The surface this binder covers is mostly helical. It runs from the N-terminus of the target, small acid-soluble spore protein I from Bacillales, across several helices and their connecting loops, mixing hydrophobic side chains with polar and charged ones. The binder is a 121-residue nanobody. All the structures and binding outcomes we will look at are computed, not measured.

The target sequence: MNISDLDLRAAIMHNMHGSSKEDVRHTIVDAISSREEKTLPGLGVLFELVWQQANEQEKEKMIEAIYQQVQ

The starting nanobody: DVQLQESGGGSVQAGGSLTLSCTASGLTVRIFLMGWYRQAPGKERELIATISNDGTTNYKDSVQGRFIITRDNTGDNTKSTVTLQMNRLKPEDTAVYYCNTLHVVTRRETWGQGTRVTVSS

A model of the two together, with the target as the first chain:
Amino acid sequence: MNISDLDLRAAIMHNMHGSSKEDVRHTIVDAISSREEKTLPGLGVLFELVWQQANEQEKEKMIEAIYQQVQ
Amino acid sequence: DVQLQESGGGSVQAGGSLTLSCTASGLTVRIFLMGWYRQAPGKERELIATISNDGTTNYKDSVQGRFIITRDNTGDNTKSTVTLQMNRLKPEDTAVYYCNTLHVVTRRETWGQGTRVTVSS
């Protein structure tokens, strides 16, 4: 078993707890700008965190934005 | 990029103790899962202990109760030091021990150069 085989959601929560906004921003930008496929699951977990705290209006805006990009 | 500096290791008789240390530095060091692997002669490298930024640990069964991993995130320059206290050492713990970091979002890994531990009967 490798360190990368551990529960991704738990790893992110336990390692990003208390992170500054600057660290979060740098992490997102670095992951996206790398264009590496291996960053996609981690970005997905971050999206999940935002979605889970979003109200219905915020969720609809997120859906519309994605819908428009995939037309 | 993350940089790792390992220290510790050496030779000890069975029943003894050793402490390994690994210091990671970089922009997002606190967002790294850190841990230790070991590779005994003729064996595959195996993950033996991990520690999250918040101190949550996991251990391989073979070292549970004998090895203690701790993490110190003090300082404001993104350094993190992980210590592996190895107690009640056995000859089968003889291996090269590697510190490892994994950025939990980008999935990038950094490896230490390895630290030899020899446990004699």
């Amino acid at each position: 078993m490798n360190i990368s085989d551990l529960d991704l959601r738990a790893a992110i929560m336990h390692n990003m707890h208390g992170s500054s906004k600057e660290d979060v921003r740098h992490t997102i930008v670095d992951a996206i700008s790398s264009r590496e496929e291996k960053t996609l699951p981690g970005l997905g977990v971050l999206f999940e965190l935002v979605w889970q705290q979003a109200n219905e209006q915020e969720k609809e805006k997120m859906i519309e934005a994605i819908y428009q990009q995939v037309q | 990029d993350v940089q790792l500096q390992e220290s510790g290791g050496g030779s000890v008789q069975a029943g003894g103790s050793l402490t390994l240390s690994c210091t990671a530095s970089g922009l997002t060091v606190r967002i790294f899962l850190m841990g230790w692997y070991r590779q005994a002669p003729g064996k595959e490298r195996e993950l033996i202990a991990t520690i999250s930024n918040d101190g949550t640990t996991n251990y391989k069964d073979s070292v549970q109760g004998r090895f203690i991993i701790t993490r110190d995130n003090t300082g404001d320059n993104t350094k993190s030091t992980v210590t592996l206290q190895m107690n009640r050492l056995k000859p089968e713990d003889t291996a090269v021990y590697y510190c490892n970091t994994l950025h939990v979002v980008t999935r990038r890994e950094t490896w230490g150069q390895g630290t030899r531990v020899t446990v004699s009967s």

Numbering is sequential along each chain and follows no antibody scheme. At the start, the binder's CDR1 lies against target M16 and D23, CDR2 meets H14 and N15, and CDR3 spans the region from S4 to G42. Residues from all three loops and the framework surround target I3. We compare each variant with the baseline, the best design so far.

## Variant 1

We begin in CDR3, with L to Y at position 102 and R to G at position 107. Predicted binding stays about where it is. The tyrosine keeps the leucine's contact with target I3 but loses S4. Glycine gives up the arginine's hydrogen bond to the target's S4 backbone and its packing against S4 and L8, and only grazes K38. Binder L47 picks up target M1, which may compensate a little. We keep the starting design.

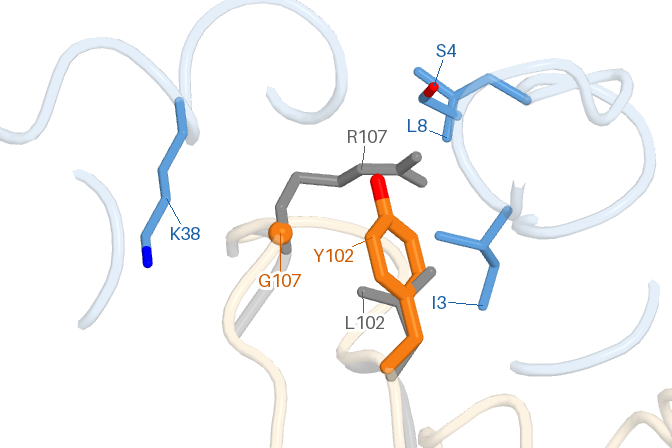
R to G at 107 and L to Y at 102, with old side chains in gray, new ones in orange, and target I3, S4, L8 and K38 in blue. Dashes in these pictures mark polar contacts in a single prediction; a bond that most other predictions lack is treated as absent in the text.

## Variant 2

Next come V to E at position 105 and R to K at position 108, also in CDR3. The predicted interface is far worse than the baseline's, and the binder cannot be placed with confidence. The valine sat against target I12, T27 and G42, while the arginine formed salt bridges with D30 and E36. Lysine preserves the charge, so my suspicion falls on the glutamate, which would be costly to bury in a largely nonpolar site. Neither mutation is kept.

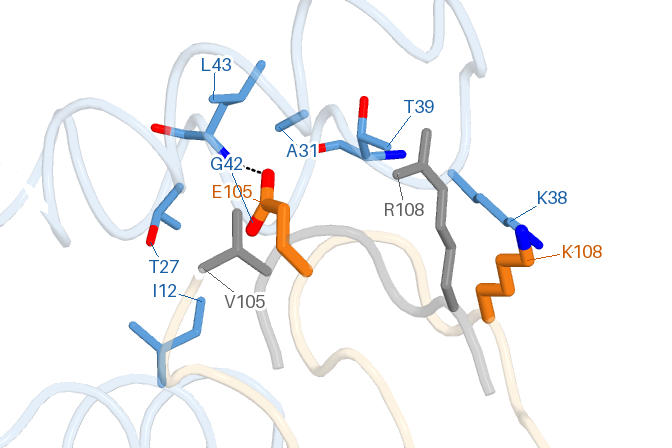
V to E at 105 and R to K at 108, with target residues including I12, T27 and G42.

## Variant 3

Now take L to I at position 33, in CDR1, and T to L at position 106, in CDR3. These mutations enhance predicted affinity. Position 33 rests on target I3 either way. At 106, threonine touched only target A31, and the longer leucine reaches D30 as well. Binder R108 loses its salt bridge to D30, but L47 gains target N2, N100 gains I3, and the R107 backbone bonds to K38. Closer packing plausibly outweighs the loss, and this becomes our baseline.

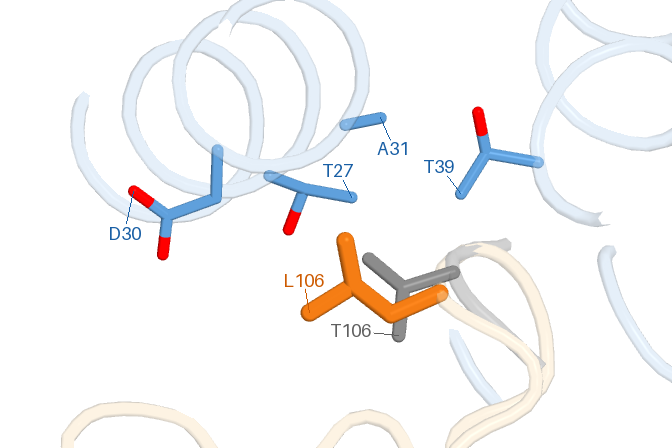
T to L at 106, with target T27, D30, A31 and T39.

## Variant 4

With D to F at position 54, in CDR2, and R to G at position 107, predicted binding falls sharply. No reliable complex emerges. The aspartate held target H14 through backbone and side-chain hydrogen bonds and also touched H17, and a phenyl ring cannot make that side-chain bond. Since glycine at 107 was tolerated in variant 1, position 54 is the likelier cause. The baseline stands.

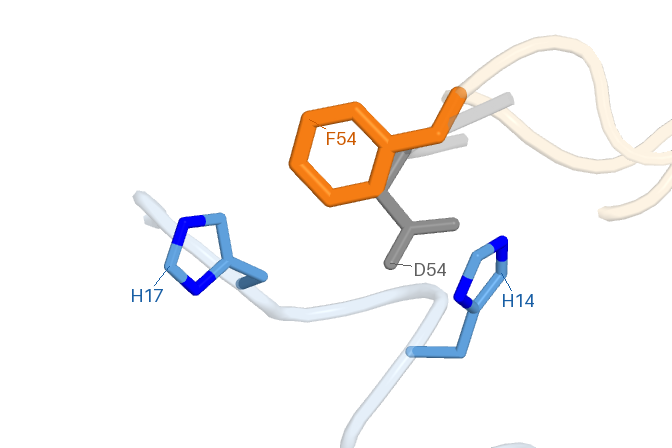
D to F at 54, with target H14 and H17.

## Variant 5

Here D to F at position 54 is paired with R to D at position 108. The modelled interface is far poorer than the baseline's, again without a trustworthy placement. The second mutation reverses the charge that paired with target E36, which could hurt too. Still, the phenylalanine is common to both collapses, strengthening the case against it. We drop both mutations.

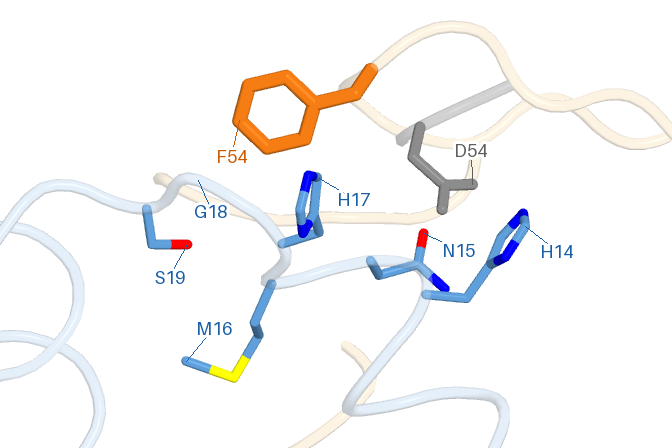
D to F at 54, with the target stretch from H14 to S19.

## Variant 6

This variant brings D to H at position 54 and V to H at position 105. The pair greatly reduces predicted affinity, leaving no dependable binding arrangement. Histidine can form hydrogen bonds, but it lacks the aspartate's shape and negative charge beside target H14. At 105 it puts a polar ring where valine met target I12, T27 and G42. Either could be responsible, and neither goes forward.

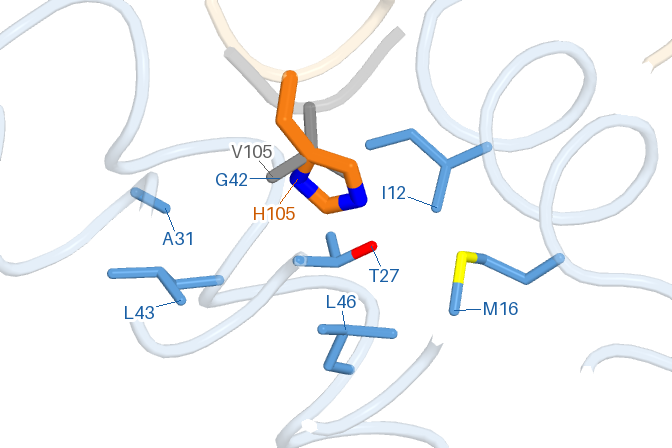
V to H at 105, with target residues including I12, M16, T27 and L46.

## Variant 7

When we make L to I at position 102 and H to Q at position 103, both in CDR3, predicted binding drops steeply. The binder's position becomes uncertain. The leucine lay against target I3 and S4, and the histidine only brushed T27, so the contacts do not explain so large an effect. Perhaps these residues help shape the loop. The baseline is unchanged.

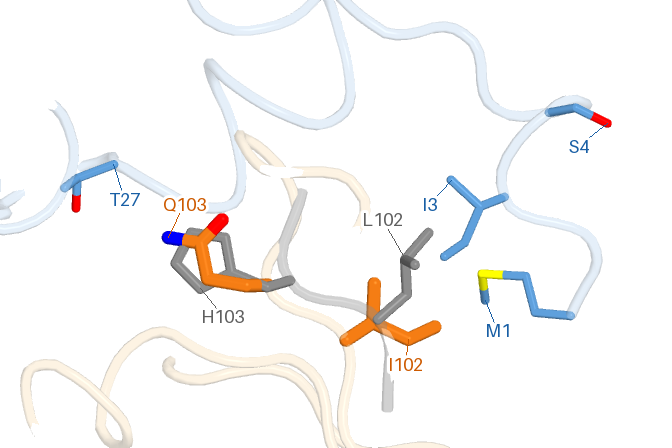
L to I at 102 and H to Q at 103, with target M1, I3, S4 and T27.

## Variant 8

Consider F to Y at position 32, in CDR1, with R to E at position 108. The predicted interface is about equal to the baseline's. Either ring at 32 merely skims target N15. The glutamate loses the salt bridge to target E36 and sits loosely by K38, while binder N53 loses a bond to the N15 backbone. Apparently position 108 can do without a positive charge. With no clear gain, we keep the baseline.

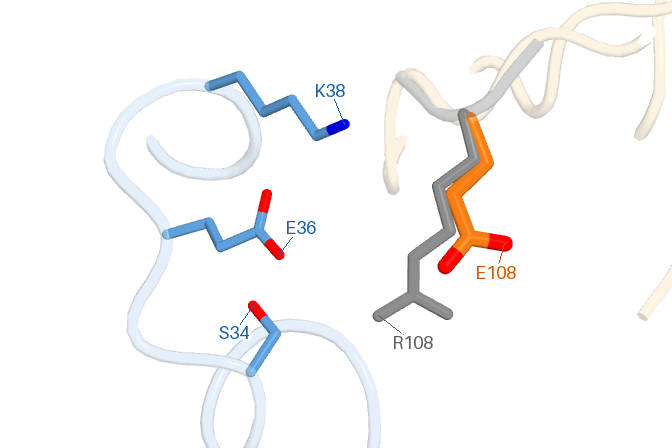
R to E at 108, with target S34, E36 and K38.

## Variant 9

Now we have L to V at position 106 and R to N at position 107. The mutations reduce predicted affinity. Valine still touches target D30 and A31, though with a smaller side chain. Asparagine keeps the contacts with target K38 but loses S4, and binder R108 regains its bridge to D30. Thinner packing at 106 may matter, especially as losing S4 was tolerated in variant 1. Both mutations are set aside.

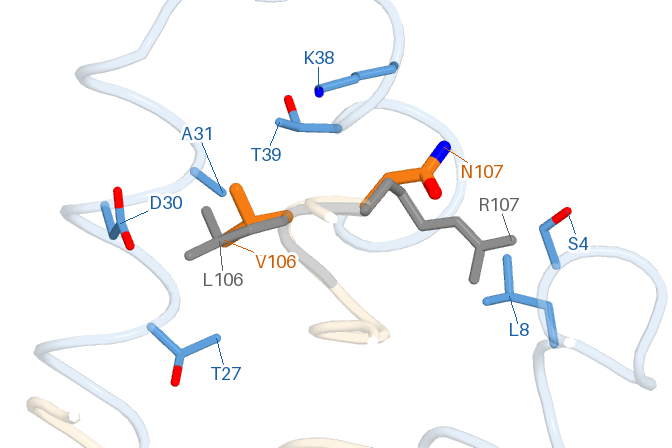
L to V at 106 and R to N at 107, with target residues including S4, D30, A31 and K38.

## Variant 10

With V to I at position 105 and R to H at position 108, predicted binding goes up. Isoleucine keeps the valine's contacts with target I12, T27 and G42, and with one extra carbon it also reaches M16 and L46. Histidine replaces the salt bridge to target E36 with a hydrogen bond, and binder R107 loses its backbone bond to K38. Better filling of a hydrophobic pocket is the natural reading, although the two mutations are not separated. This is the new baseline.

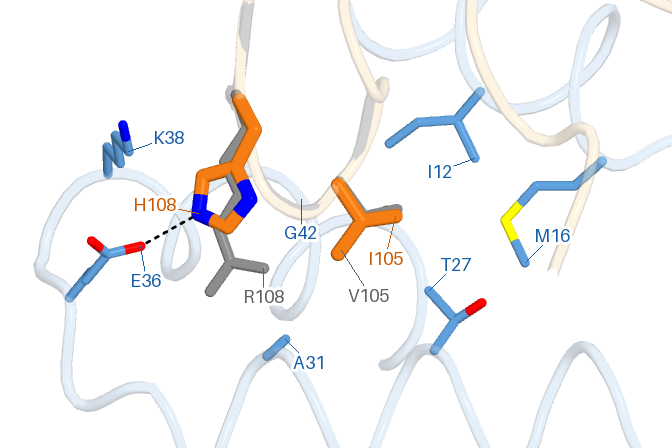
V to I at 105 and R to H at 108, with target residues including I12, M16, T27 and E36.

## Variant 11

In CDR2, we try T to W at position 50 and D to S at position 54. The modelled interface is worse than the baseline's. Tryptophan adds target L6 to the contact with I3. Serine keeps the backbone pairing with target H14, but its other hydrogen bond now goes to that residue's backbone, and it no longer packs against H14. Binder S52 loses its bond to target N15, and N100 loses I3. The looser hold around H14 may outweigh the added packing, so the baseline stays.

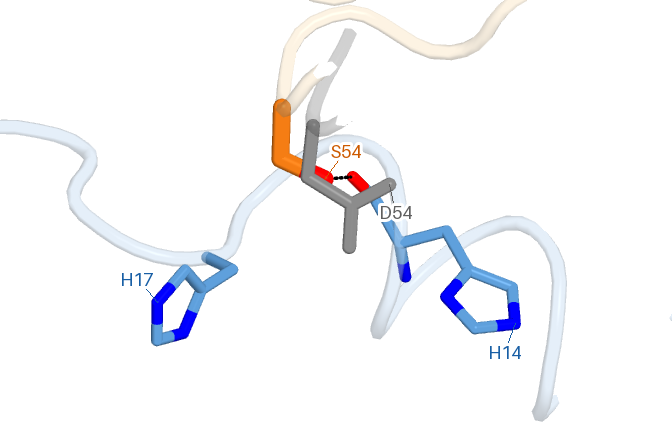
D to S at 54, with target H14 and H17.

## Variant 12

This variant combines T to N at position 28 and V to T at position 29, in CDR1, with S to A at position 52 and T to H at position 56, in CDR2. Together they enhance predicted affinity. Position 28 remains marginal, and 29 lets go of target D23. Alanine and histidine both still lie against target H14, but give up hydrogen bonds to N15 and H14, respectively.

Elsewhere, binder R30 gains a bond to the target's H17 backbone and T50 gains L6, while Y37 loses packing on N2 and I3, and N53 loses a bond to the N15 backbone. These contacts offer no clear explanation for the gain. All four mutations enter the baseline.

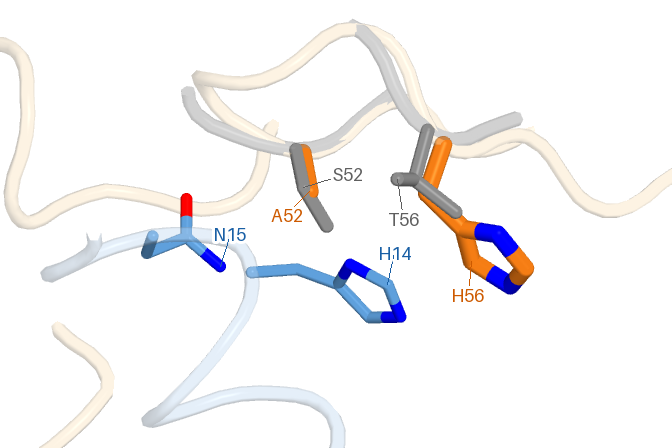
S to A at 52 and T to H at 56, with target H14 and N15.

## Variant 13

Take A to Q at position 52 and R to D at position 107, and predicted binding goes far down. Glutamine actually adds contacts, reaching target A11 and bonding to N15 while keeping H14. Binder Y37 and N100 also regain target I3. Aspartate stays with target K38 but loses S4. The glutamine may crowd a spot suited to small residues, or the charge reversal may be costly. We keep neither.

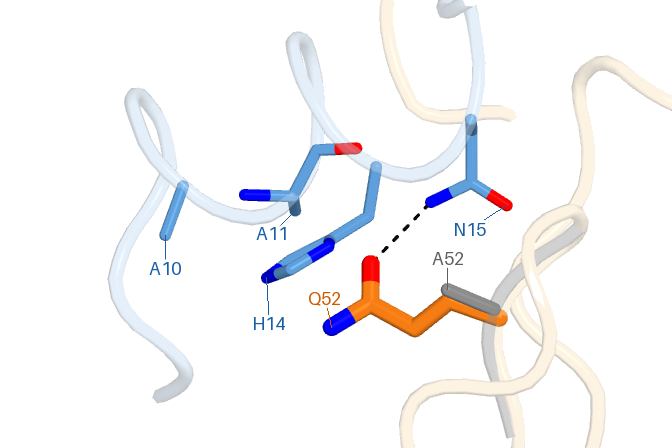
A to Q at 52, with target A10, A11, H14 and N15.

## Variant 14

Here we make G to Y at position 35, A to T at position 52, N to E at position 53 and I to S at position 105. The predicted interface is far worse than the baseline's, with no credible placement. Serine would leave the target's pocket around I12, M16 and L46 underfilled. Tyrosine adds bulk near target I3, threonine adds a branch beside H14, and glutamate replaces an asparagine that held N15. Any of these could contribute, and the baseline holds.

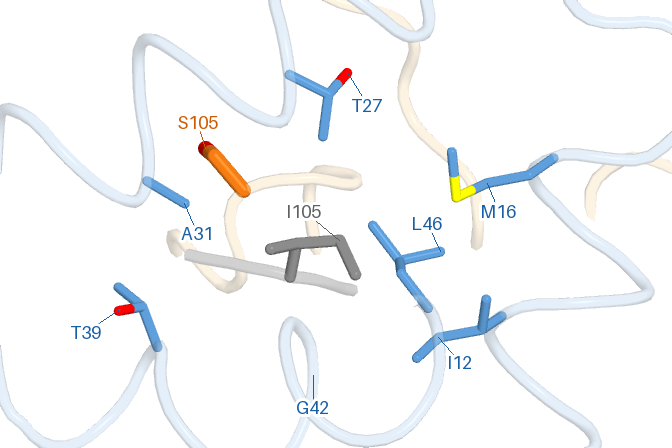
I to S at 105, laid onto the earlier design's pose, with target residues including I12, M16, T27 and L46.

## Variant 15

Next are I to Q at position 33 and V to S at position 104, in CDR3. They greatly reduce predicted affinity. Position 33 leaves target I3 and makes a backbone hydrogen bond to N15. Serine at 104 keeps target I12 and bonds to N15, but loses the valine's packing on A11 and N15. Binder R30 and I31 also lose target H17 and M16, respectively. The new polar bonds seem a poor exchange for hydrophobic contact, and both mutations are dropped.

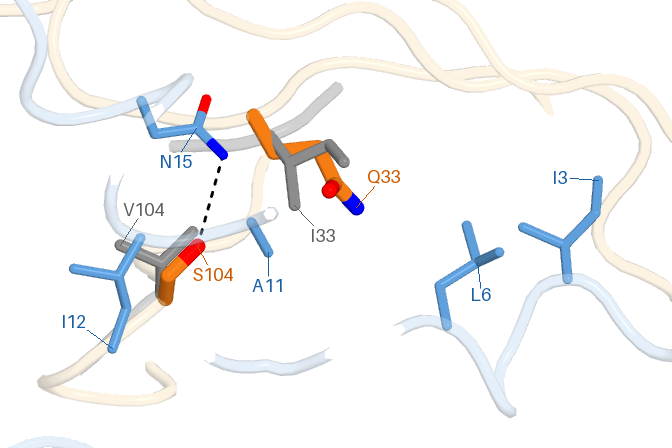
V to S at 104 and I to Q at 33, with target I3, L6, A11, I12 and N15.

## Variant 16

With N to D at position 28, R to Y at position 30, F to Y at position 32 and R to H at position 107, predicted binding falls a long way. Positions 28 and 32 stay peripheral. Tyrosine at 30 loses the bond to the target's H17 backbone, and histidine at 107 keeps K38 but loses S4. Binder V104 and H108 lose target A11 and E36, respectively, despite gains at binder N53 and D54. Losses spread over two loops may add up. The baseline remains.

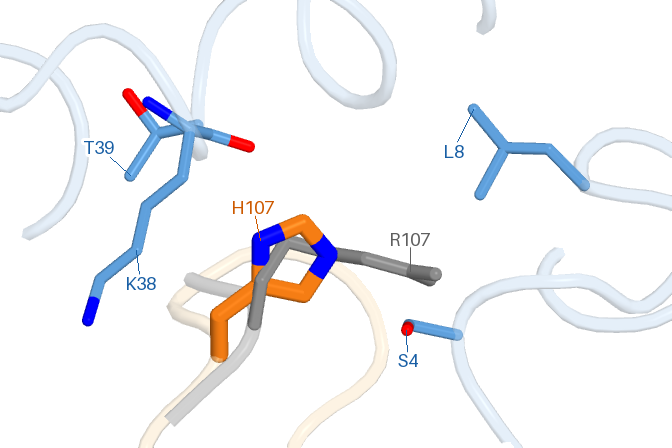
R to H at 107, with target S4, L8, K38 and T39.

## Variant 17

This variant carries R to Y at position 30, D to E at position 54, N to E at position 58 and R to N at position 107. The modelled interface is far weaker than the baseline's. Glutamate at 54 preserves the bonds to target H14 and adds contact with H17, while position 58 loses a faint touch on L6. Once more, position 30 loses the target's H17 backbone and 107 loses S4. That shared loss with variant 16 suggests a cause without isolating one. None of the four is kept.

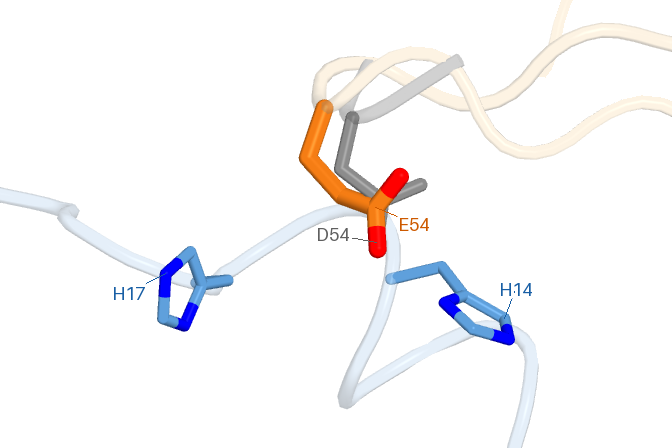
D to E at 54, with target H14 and H17.

## What the target asks of a binder

The best design overall is variant 12, which also carries the mutations of variants 3 and 10. It is predicted to bind far better than the starting nanobody, with a confidently modelled interface.

Its sequence: DVQLQESGGGSVQAGGSLTLSCTASGLNTRIFIMGWYRQAPGKERELIATIANDGHTNYKDSVQGRFIITRDNTGDNTKSTVTLQMNRLKPEDTAVYYCNTLHVILRHETWGQGTRVTVSS

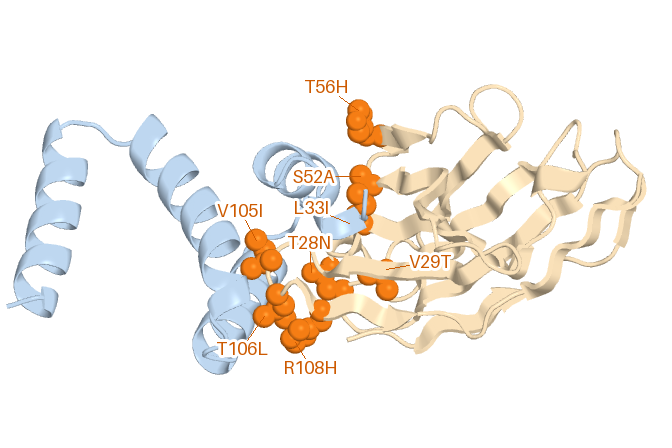
The final complex, with the target in pale blue, the binder in pale orange, and side chains that differ from the start as orange spheres.

The predictions favor a hydrophobic center in CDR3. Binder I105 fills the pocket formed by target I12, M16, T27, G42 and L46, flanked by V104 on A11 and I12, and by L106 on D30 and A31. Binder I33, L47, T50 and L102 supply a second, mostly nonpolar patch around target I3.

At target H14, the predictions favor aspartate at binder position 54 and a small residue at 52. They also lean toward keeping binder R30 and R107 for their bonds to the target's backbone, although one variant tolerates glycine at 107. Position 108 appears more forgiving and needs no salt bridge.

What to avoid, on these predictions, is a polar or charged side chain at binder positions 33, 104 or 105, a ring at 54, or extra bulk at 52. Every variant changes several residues at once, so each of these preferences remains an inference.